# Fitting an antibody Fv to a Microvirga DUF6894 protein

The most distinctive residue of this site is a loop aspartate, hydrogen-bonded by the backbones of three consecutive residues in the starting antibody's CDR-H2. It belongs to the target, a DUF6894 domain-containing protein from Microvirga.

Target sequence: MRYYFHLVSDQTQFLDHTGLDIPDLATAKDEVQNTLAQLRRTMDDVEDWAGWRLEVVSSEGSLLCSVSLMATVH

Starting Fv: VH: DVQLKQSGPGLVQPSQSLSITCTVSGFSYIQRVIHWVRQSPGKGLEWLGVIYSKGRTDYNAAFISRLTISKDNSKSQVFFKMNSLQANDTGIYYCGREVFLAQRLYWGQGTSVTVSS VL: DIQMTQTTSSLSASLGDRVTISCRASQDISYELNWYQQKPDGTVKLLIYYSYNLESGVPSRFSGSGSGTDYSLTISNLEQEDIATYFCQQSYEDPYTFGGGTKLEIK

Predicted starting complex, target first:
Amino acid sequence: MRYYFHLVSDQTQFLDHTGLDIPDLATAKDEVQNTLAQLRRTMDDVEDWAGWRLEVVSSEGSLLCSVSLMATVH
Amino acid sequence: DVQLKQSGPGLVQPSQSLSITCTVSGFSYIQRVIHWVRQSPGKGLEWLGVIYSKGRTDYNAAFISRLTISKDNSKSQVFFKMNSLQANDTGIYYCGREVFLAQRLYWGQGTSVTVSS
Amino acid sequence: DIQMTQTTSSLSASLGDRVTISCRASQDISYELNWYQQKPDGTVKLLIYYSYNLESGVPSRFSGSGSGTDYSLTISNLEQEDIATYFCQQSYEDPYTFGGGTKLEIK
Repeated sequence: MRYYFHLVSDQTQFLDHTGLDIPDLATAKDEVQNTLAQLRRTMDDVEDWAGWRLEVVSSEGSLLCSVSLMATVH
Repeated sequence: DVQLKQSGPGLVQPSQSLSITCTVSGFSYIQRVIHWVRQSPGKGLEWLGVIYSKGRTDYNAAFISRLTISKDNSKSQVFFKMNSLQANDTGIYYCGREVFLAQRLYWGQGTSVTVSS
Repeated sequence: DIQMTQTTSSLSASLGDRVTISCRASQDISYELNWYQQKPDGTVKLLIYYSYNLESGVPSRFSGSGSGTDYSLTISNLEQEDIATYFCQQSYEDPYTFGGGTKLEIK
């Protein structure tokens, strides 16, 4: 199934018009975690990313996740 | 549509420095992640390092002592400088723009570098 | 570091043939595998990302497959412009690493 990885904030959004074809839901969940780690690794100014979320939706419109880029493990 | 254009000298004497400029057009602020990769006869393709949108860098440990990557966002330019070149540094040097999804690369045209004795 | 192996360094085929180029990772890379074409002039272009996702503008005669440690690039209906060296690349972890390349020649 194809999934779209959108970067969104209250004011602005970067919509993924390409998407990624992923073989199954378990793999899609793994890819969400890898994408979050990648985005957090590329963030080099915390203030620029405050209020941003990764929203991943399927081609059928189902929401897989909506996760803050600034979320931390505590 | 995405263009990465490289400039810099192709012939370098031993112990000299290599400087390459990568000019990147047609992308937004958050997509300014530039990798450097070289191709050499002895080691094939090697990842050298990356510079992120605001200038943070990560380097291949084998090159960290002599490699500096920097950028000027106002000119859409990324600068690659490697010191103390030797013959085994001969090869083709590429800049590559990382695309957000799947960490795939769009490549510059390459800079052929020969380190003469 | 993850080692990427392309055991076939060169391959000869005829126009119209179907060819398959293999790539193996030293560990599970969970579809995080990209394919690049390097033309004789040194130009490098993305063909396939995430194992089997075709890049926009790339002809549909190119396809990818594989999972875990074993991946393949297939070129069907081989054309003269397909003379190139083909590299796999893992994007699973830093540093990104590449296969040794497979040079494709038309006989």

All structures and binding outcomes here are computed estimates, not measurements. HC and LC mark the antibody's heavy and light chains, each numbered sequentially; unprefixed residues are the target's. Each candidate is built on the template, the best design so far.

## CDR-L2 and the flanking loops

For HC Gln103Asn with LC Asn53Leu, the predicted change in binding is a large decrease. In the template, HC Gln103 rests against Gln38 and LC Asn53 hydrogen-bonds to the Asp21 backbone. A leucine side chain cannot make that bond, but the candidate has no reliable pose, so the cause stays open.

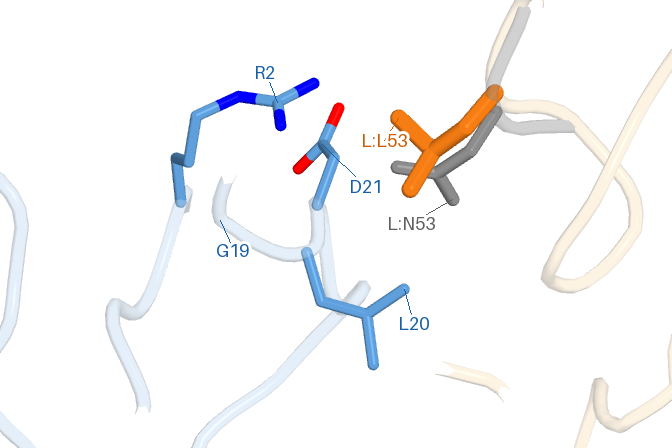
LC Asn53Leu laid onto the template's pose near Leu20 and Asp21, with the old side chain gray, the new one orange and target residues blue. Only one of the repeated predictions is pictured each time, with dashes for its possible hydrogen bonds; only those that persist from model to model count as bonds in the text.

The candidate with HC Lys54Tyr and LC Glu32Tyr is expected to bind less tightly than the template. LC Tyr32 turns a like-charge encounter with Glu31 into a hydrogen bond, but HC Tyr54 gives up the Asp48 salt bridge and a backbone bond to Asp44. Those losses probably outweigh the gain.

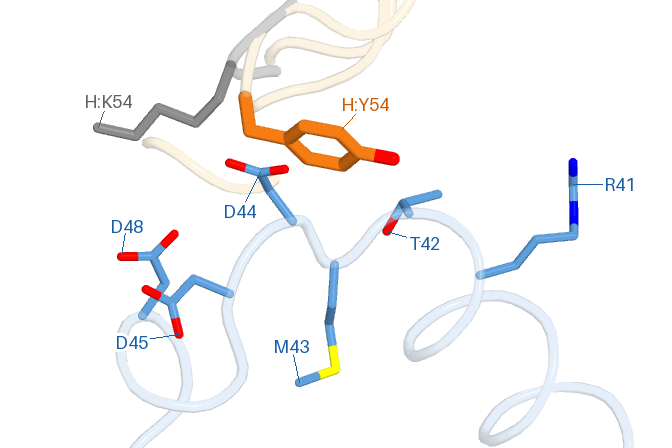
HC Lys54Tyr beside Thr42, Met43, Asp44 and Asp48.

With LC Tyr52Glu and LC Asn53Pro in place, the binder is predicted to fall far short of the template. Both original residues hydrogen-bond to the Asp21 backbone. No dependable pose emerges, though Asp21 could repel the glutamate and proline could distort CDR-L2.

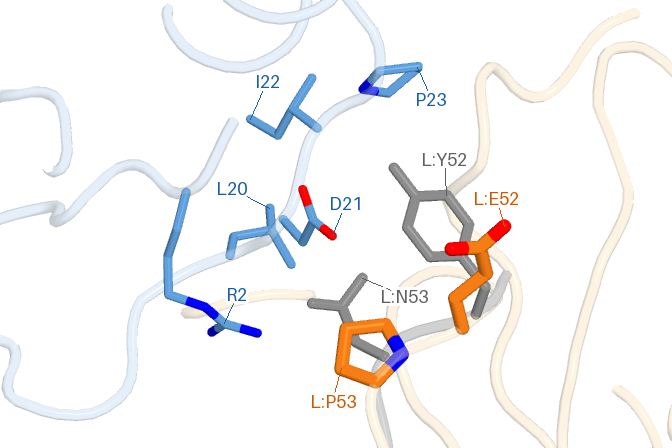
LC Tyr52Glu and LC Asn53Pro overlaid on the template's pose near Asp21 and Pro23.

Modelling places LC Tyr31Arg with LC Asn53Gln far below the template. The glutamine keeps the Asp21 backbone bond, whereas the arginine in CDR-L1 only grazes Pro23 and Thr27, where the tyrosine lay. Lost ring packing is a plausible cause.

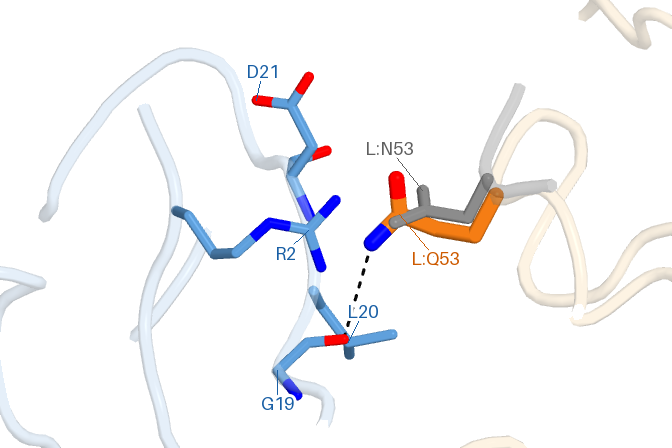
LC Asn53Gln beside Arg2, Gly19, Leu20 and Asp21.

## The hydrophobic patch and its rim

Predicted binding decreases with HC Arg56Trp and HC Phe100Val. In CDR-H3, HC Phe100 covers Phe5, Leu7, Thr35 and Leu39, while the smaller valine reaches only Gln38 and Leu39. The tryptophan loses the arginine's hydrogen bonds to Asp44 and the Arg41 backbone, so either replacement could be responsible.

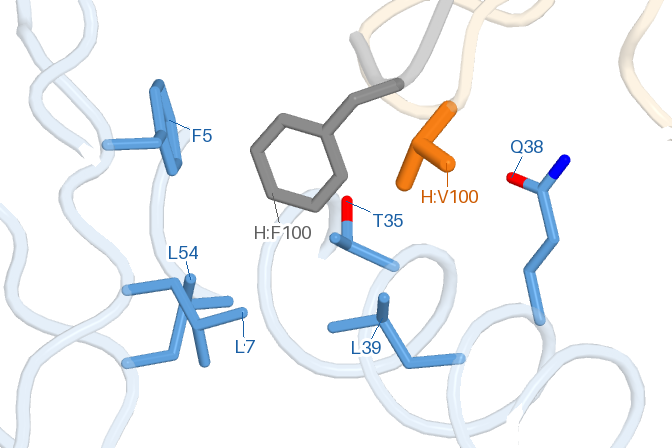
HC Phe100Val among Phe5, Leu7, Thr35, Gln38 and Leu39.

Taken together, HC Gln103Ala, LC Tyr52Asn and LC Asn53Gln are expected to loosen binding. The alanine still meets Gln38, and the glutamine bonds to both Arg2 and the Asp21 backbone. LC Asn52, however, hardly reaches Asp21 and leaves Pro23, suggesting it is too short.

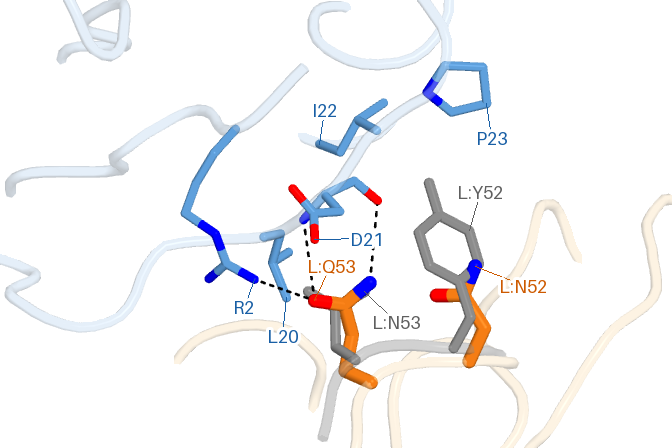
LC Tyr52Asn and LC Asn53Gln near Arg2, Asp21 and Pro23.

With LC Tyr50Phe and LC Tyr96Leu, the binder roughly matches the template in the prediction, and neither is kept. LC Phe50 sits against Leu20, Ile22 and Glu31 as the tyrosine does, so the hydroxyl looks dispensable. LC Tyr96 only brushes Arg41, leaving little to lose.

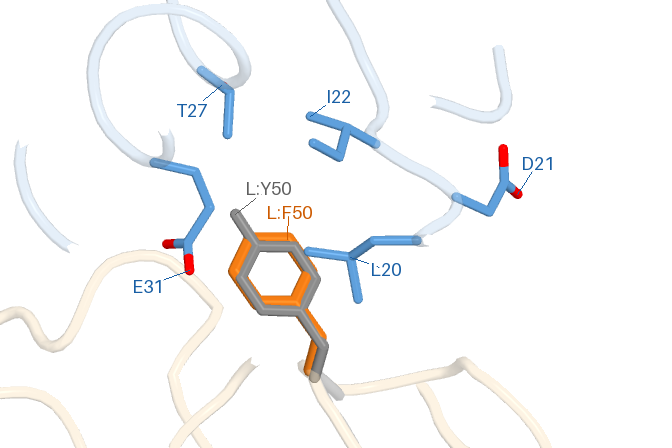
LC Tyr50Phe against Leu20, Ile22 and Glu31.

The calculation puts HC Val33Ile, HC Arg104Leu, LC Glu32Ser and LC Tyr52Glu far below the template. Without a trustworthy pose, contacts cannot explain the result. Glutamate near Asp21 is again a suspect, but it comes with three other changes.

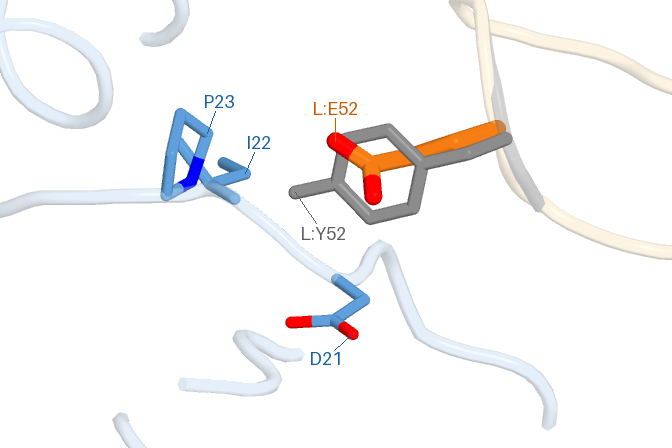
LC Tyr52Glu superimposed on the template's pose by Asp21, Ile22 and Pro23.

For HC Ile30Arg, HC Phe100Tyr, HC Arg104Ser and LC Tyr50Arg, computed binding drops sharply, and the pose is again uncertain. In the template, HC Ile30 touches Leu7 and Trp49, and HC Phe100 and LC Tyr50 also cover largely nonpolar surface. Burying charges or a hydroxyl there is probably costly.

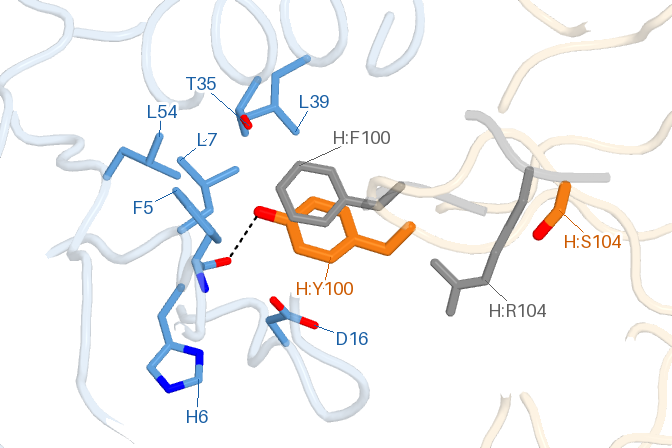
HC Phe100Tyr and HC Arg104Ser with Phe5, Leu7, Asp16 and Leu39.

The candidate carrying HC Leu101Pro and LC Tyr96Phe is predicted to bind more tightly and becomes the template. Proline keeps the leucine's contacts with Phe5 and Leu20 and trades Gly19 for Asp16, while LC Tyr49 gains a hydrogen bond to Arg2. LC Phe96 makes no lasting target contact. Proline may stiffen CDR-H3 in a useful shape, though its effect is not isolated.

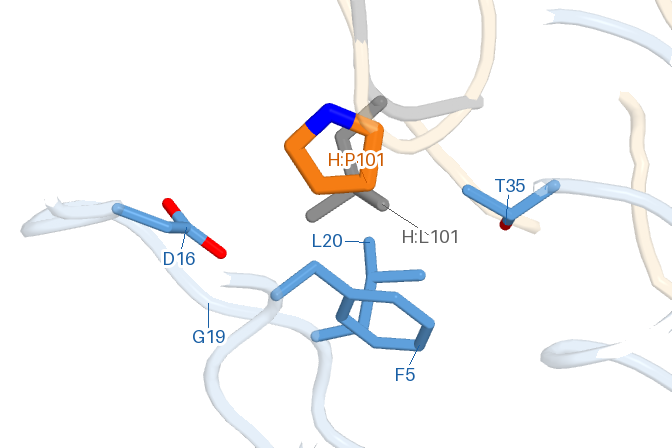
HC Leu101Pro beside Phe5, Asp16, Gly19 and Leu20.

With HC Pro101Leu, HC Gln103Val, LC Tyr52Asn and LC Asp94Ile, the modelled binder badly underperforms this new template. Besides undoing the proline, it loses the hold of LC Tyr52 on Asp21 and Pro23 and the salt bridge from LC Asp94 to Arg41. A new bridge from HC Glu98 to Arg41 apparently cannot compensate.

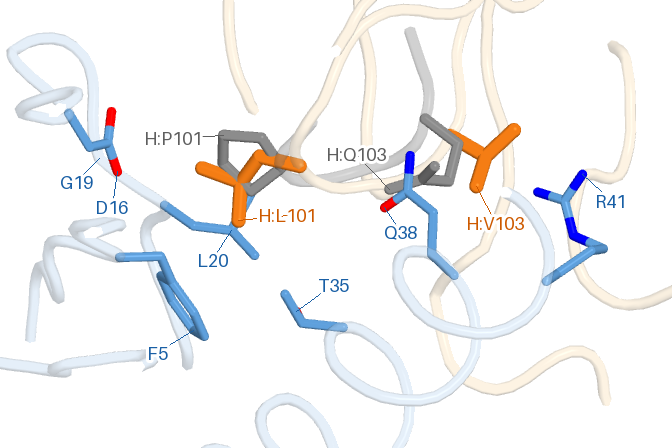
HC Pro101Leu and HC Gln103Val near Phe5, Leu20, Gln38 and Arg41.

## The helix, the acidic loop and the LC edge

Modelling ranks HC Gln31Asn, HC Ser53Arg and LC Tyr92Leu above the template, and all three carry forward. Where the serine scarcely reaches the target, HC Arg53 hydrogen-bonds to the side chain and backbone of Thr42, bonds through its own backbone to Asp44, and leans on Trp49. That looks like the main gain, although LC Leu92 also settles against Asn34 and HC Glu98 bridges to Arg41. HC Asn31 has no stable contact.

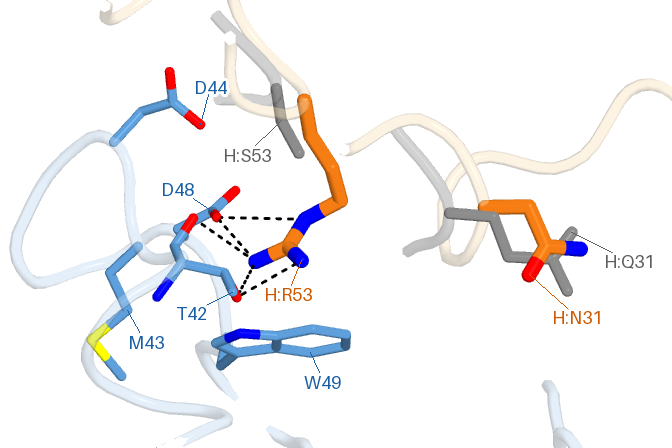
HC Ser53Arg and HC Gln31Asn with Thr42, Asp44 and Trp49.

The predicted effect of LC Tyr31Thr with LC Asp94Thr is weaker binding. LC Thr94 still touches Arg41 but cannot form a salt bridge, and LC Thr31 lets go of Pro23 and Thr27. As with the earlier arginine at LC position 31, the missing ring may matter.

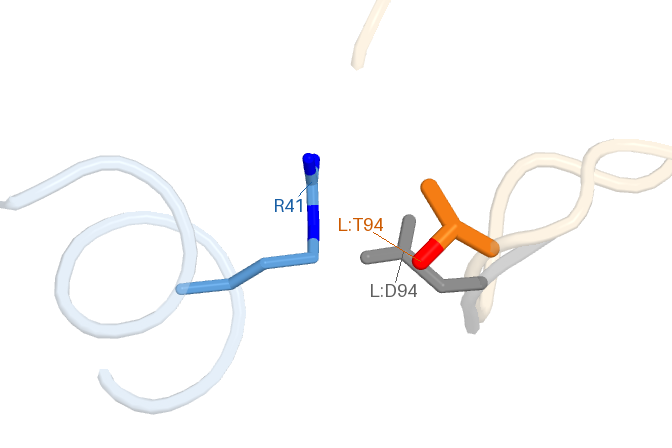
LC Asp94Thr next to Arg41.

As a set, HC Tyr52Leu, HC Lys54Arg, HC Gln103Pro and LC Asp94Leu are expected to tighten binding, and they join the template. HC Arg54 forms salt bridges with both Asp45 and Asp48, where lysine bridges only Asp48, plausibly thanks to its broader charged group. HC Leu52 touches Asp44 as well as Thr42. HC Pro103 stays on Gln38, which gains hydrogen bonds from HC Glu98 and the HC Val99 backbone. LC Leu94 lies against Arg41, so the aspartate's salt bridge seems expendable in this setting.

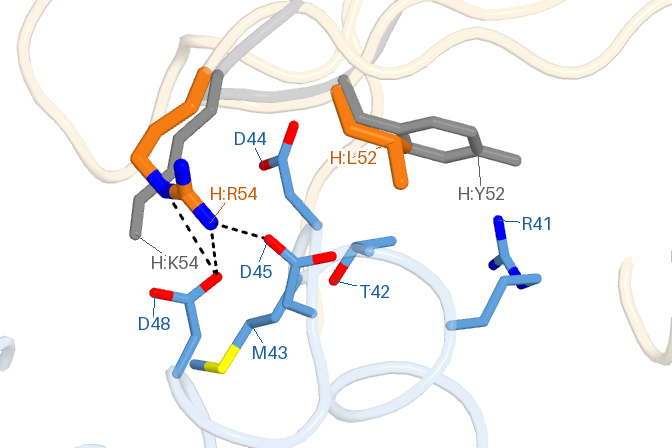
HC Lys54Arg and HC Tyr52Leu near Thr42, Asp44, Asp45 and Asp48.

With HC Gly55Asn and LC Tyr52Arg, the binder is predicted to be about level with the template, which stays unchanged. HC Asn55 preserves the backbone bond to Asp44. LC Arg52 keeps the Pro23 contact and swaps a hydrogen bond for a salt bridge at Asp21, while HC Arg54 loses its Asp45 bridge. The gains and losses may cancel.

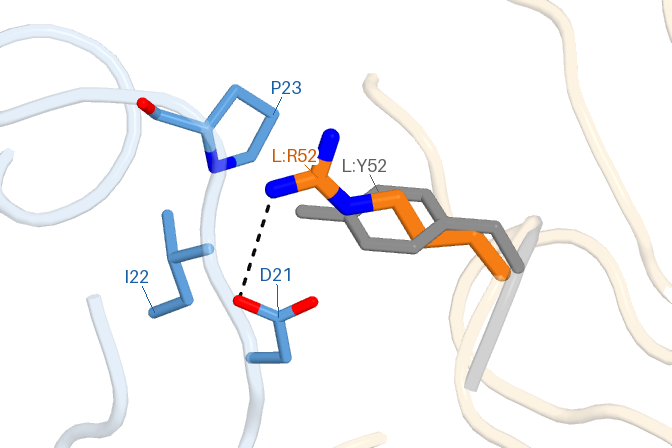
LC Tyr52Arg beside Asp21, Ile22 and Pro23.

The calculation places HC Arg53Glu, HC Gly55Asp and LC Tyr52Asn below the template. HC Glu53 loses the Thr42 bonds, and LC Asn52 again only skims Asp21. HC Asp55 retains its backbone bond to Asp44, but two new carboxylates facing an acidic loop are likely unfavorable.

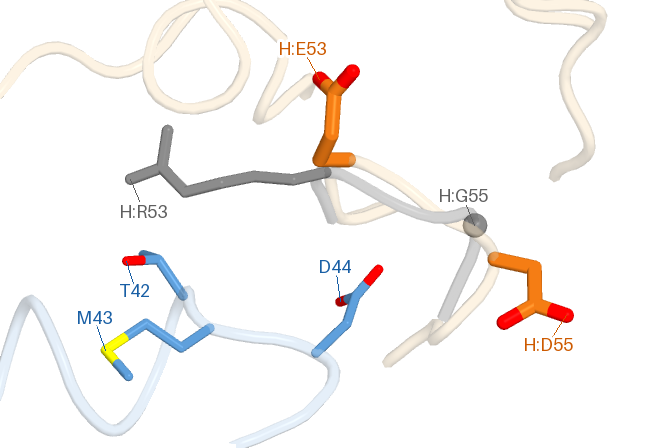
HC Arg53Glu and HC Gly55Asp beside Thr42, Met43 and Asp44.

## The whole interface

The best design overall is predicted to bind far better than the start. Its HC carries Gln31Asn, Tyr52Leu, Ser53Arg, Lys54Arg, Leu101Pro and Gln103Pro, and its LC carries Tyr92Leu, Asp94Leu and Tyr96Phe.

Final Fv: VH: DVQLKQSGPGLVQPSQSLSITCTVSGFSYINRVIHWVRQSPGKGLEWLGVILRRGRTDYNAAFISRLTISKDNSKSQVFFKMNSLQANDTGIYYCGREVFPAPRLYWGQGTSVTVSS VL: DIQMTQTTSSLSASLGDRVTISCRASQDISYELNWYQQKPDGTVKLLIYYSYNLESGVPSRFSGSGSGTDYSLTISNLEQEDIATYFCQQSLELPFTFGGGTKLEIK

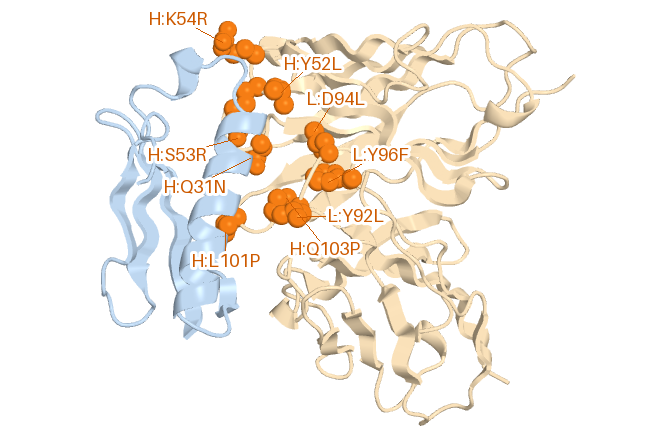
The final complex, with the target pale blue, the binder pale orange and side chains that differ from the start as orange spheres.

The predictions favor a positively charged CDR-H2, with arginine at HC 53 for Thr42 and at HC 54 for Asp45 and Asp48, and the backbone of HC 53 to 56 holding Asp44. In CDR-H3 they favor HC Phe100 on Phe5, Leu7 and Leu39, prolines at HC 101 and 103, and HC Glu98 reaching Gln38 and Arg41. On the LC, they favor aromatic rings at 31 and 50, tyrosine or arginine at 52 to span Asp21 and Pro23, and asparagine at 53.

Because the replacements all come in groups, these individual preferences are inferences. With that caveat, the predictions argue against adding acids near Asp21 or Asp44, putting charges on the hydrophobic patch, and shrinking HC Phe100, LC Tyr31 or LC Tyr52.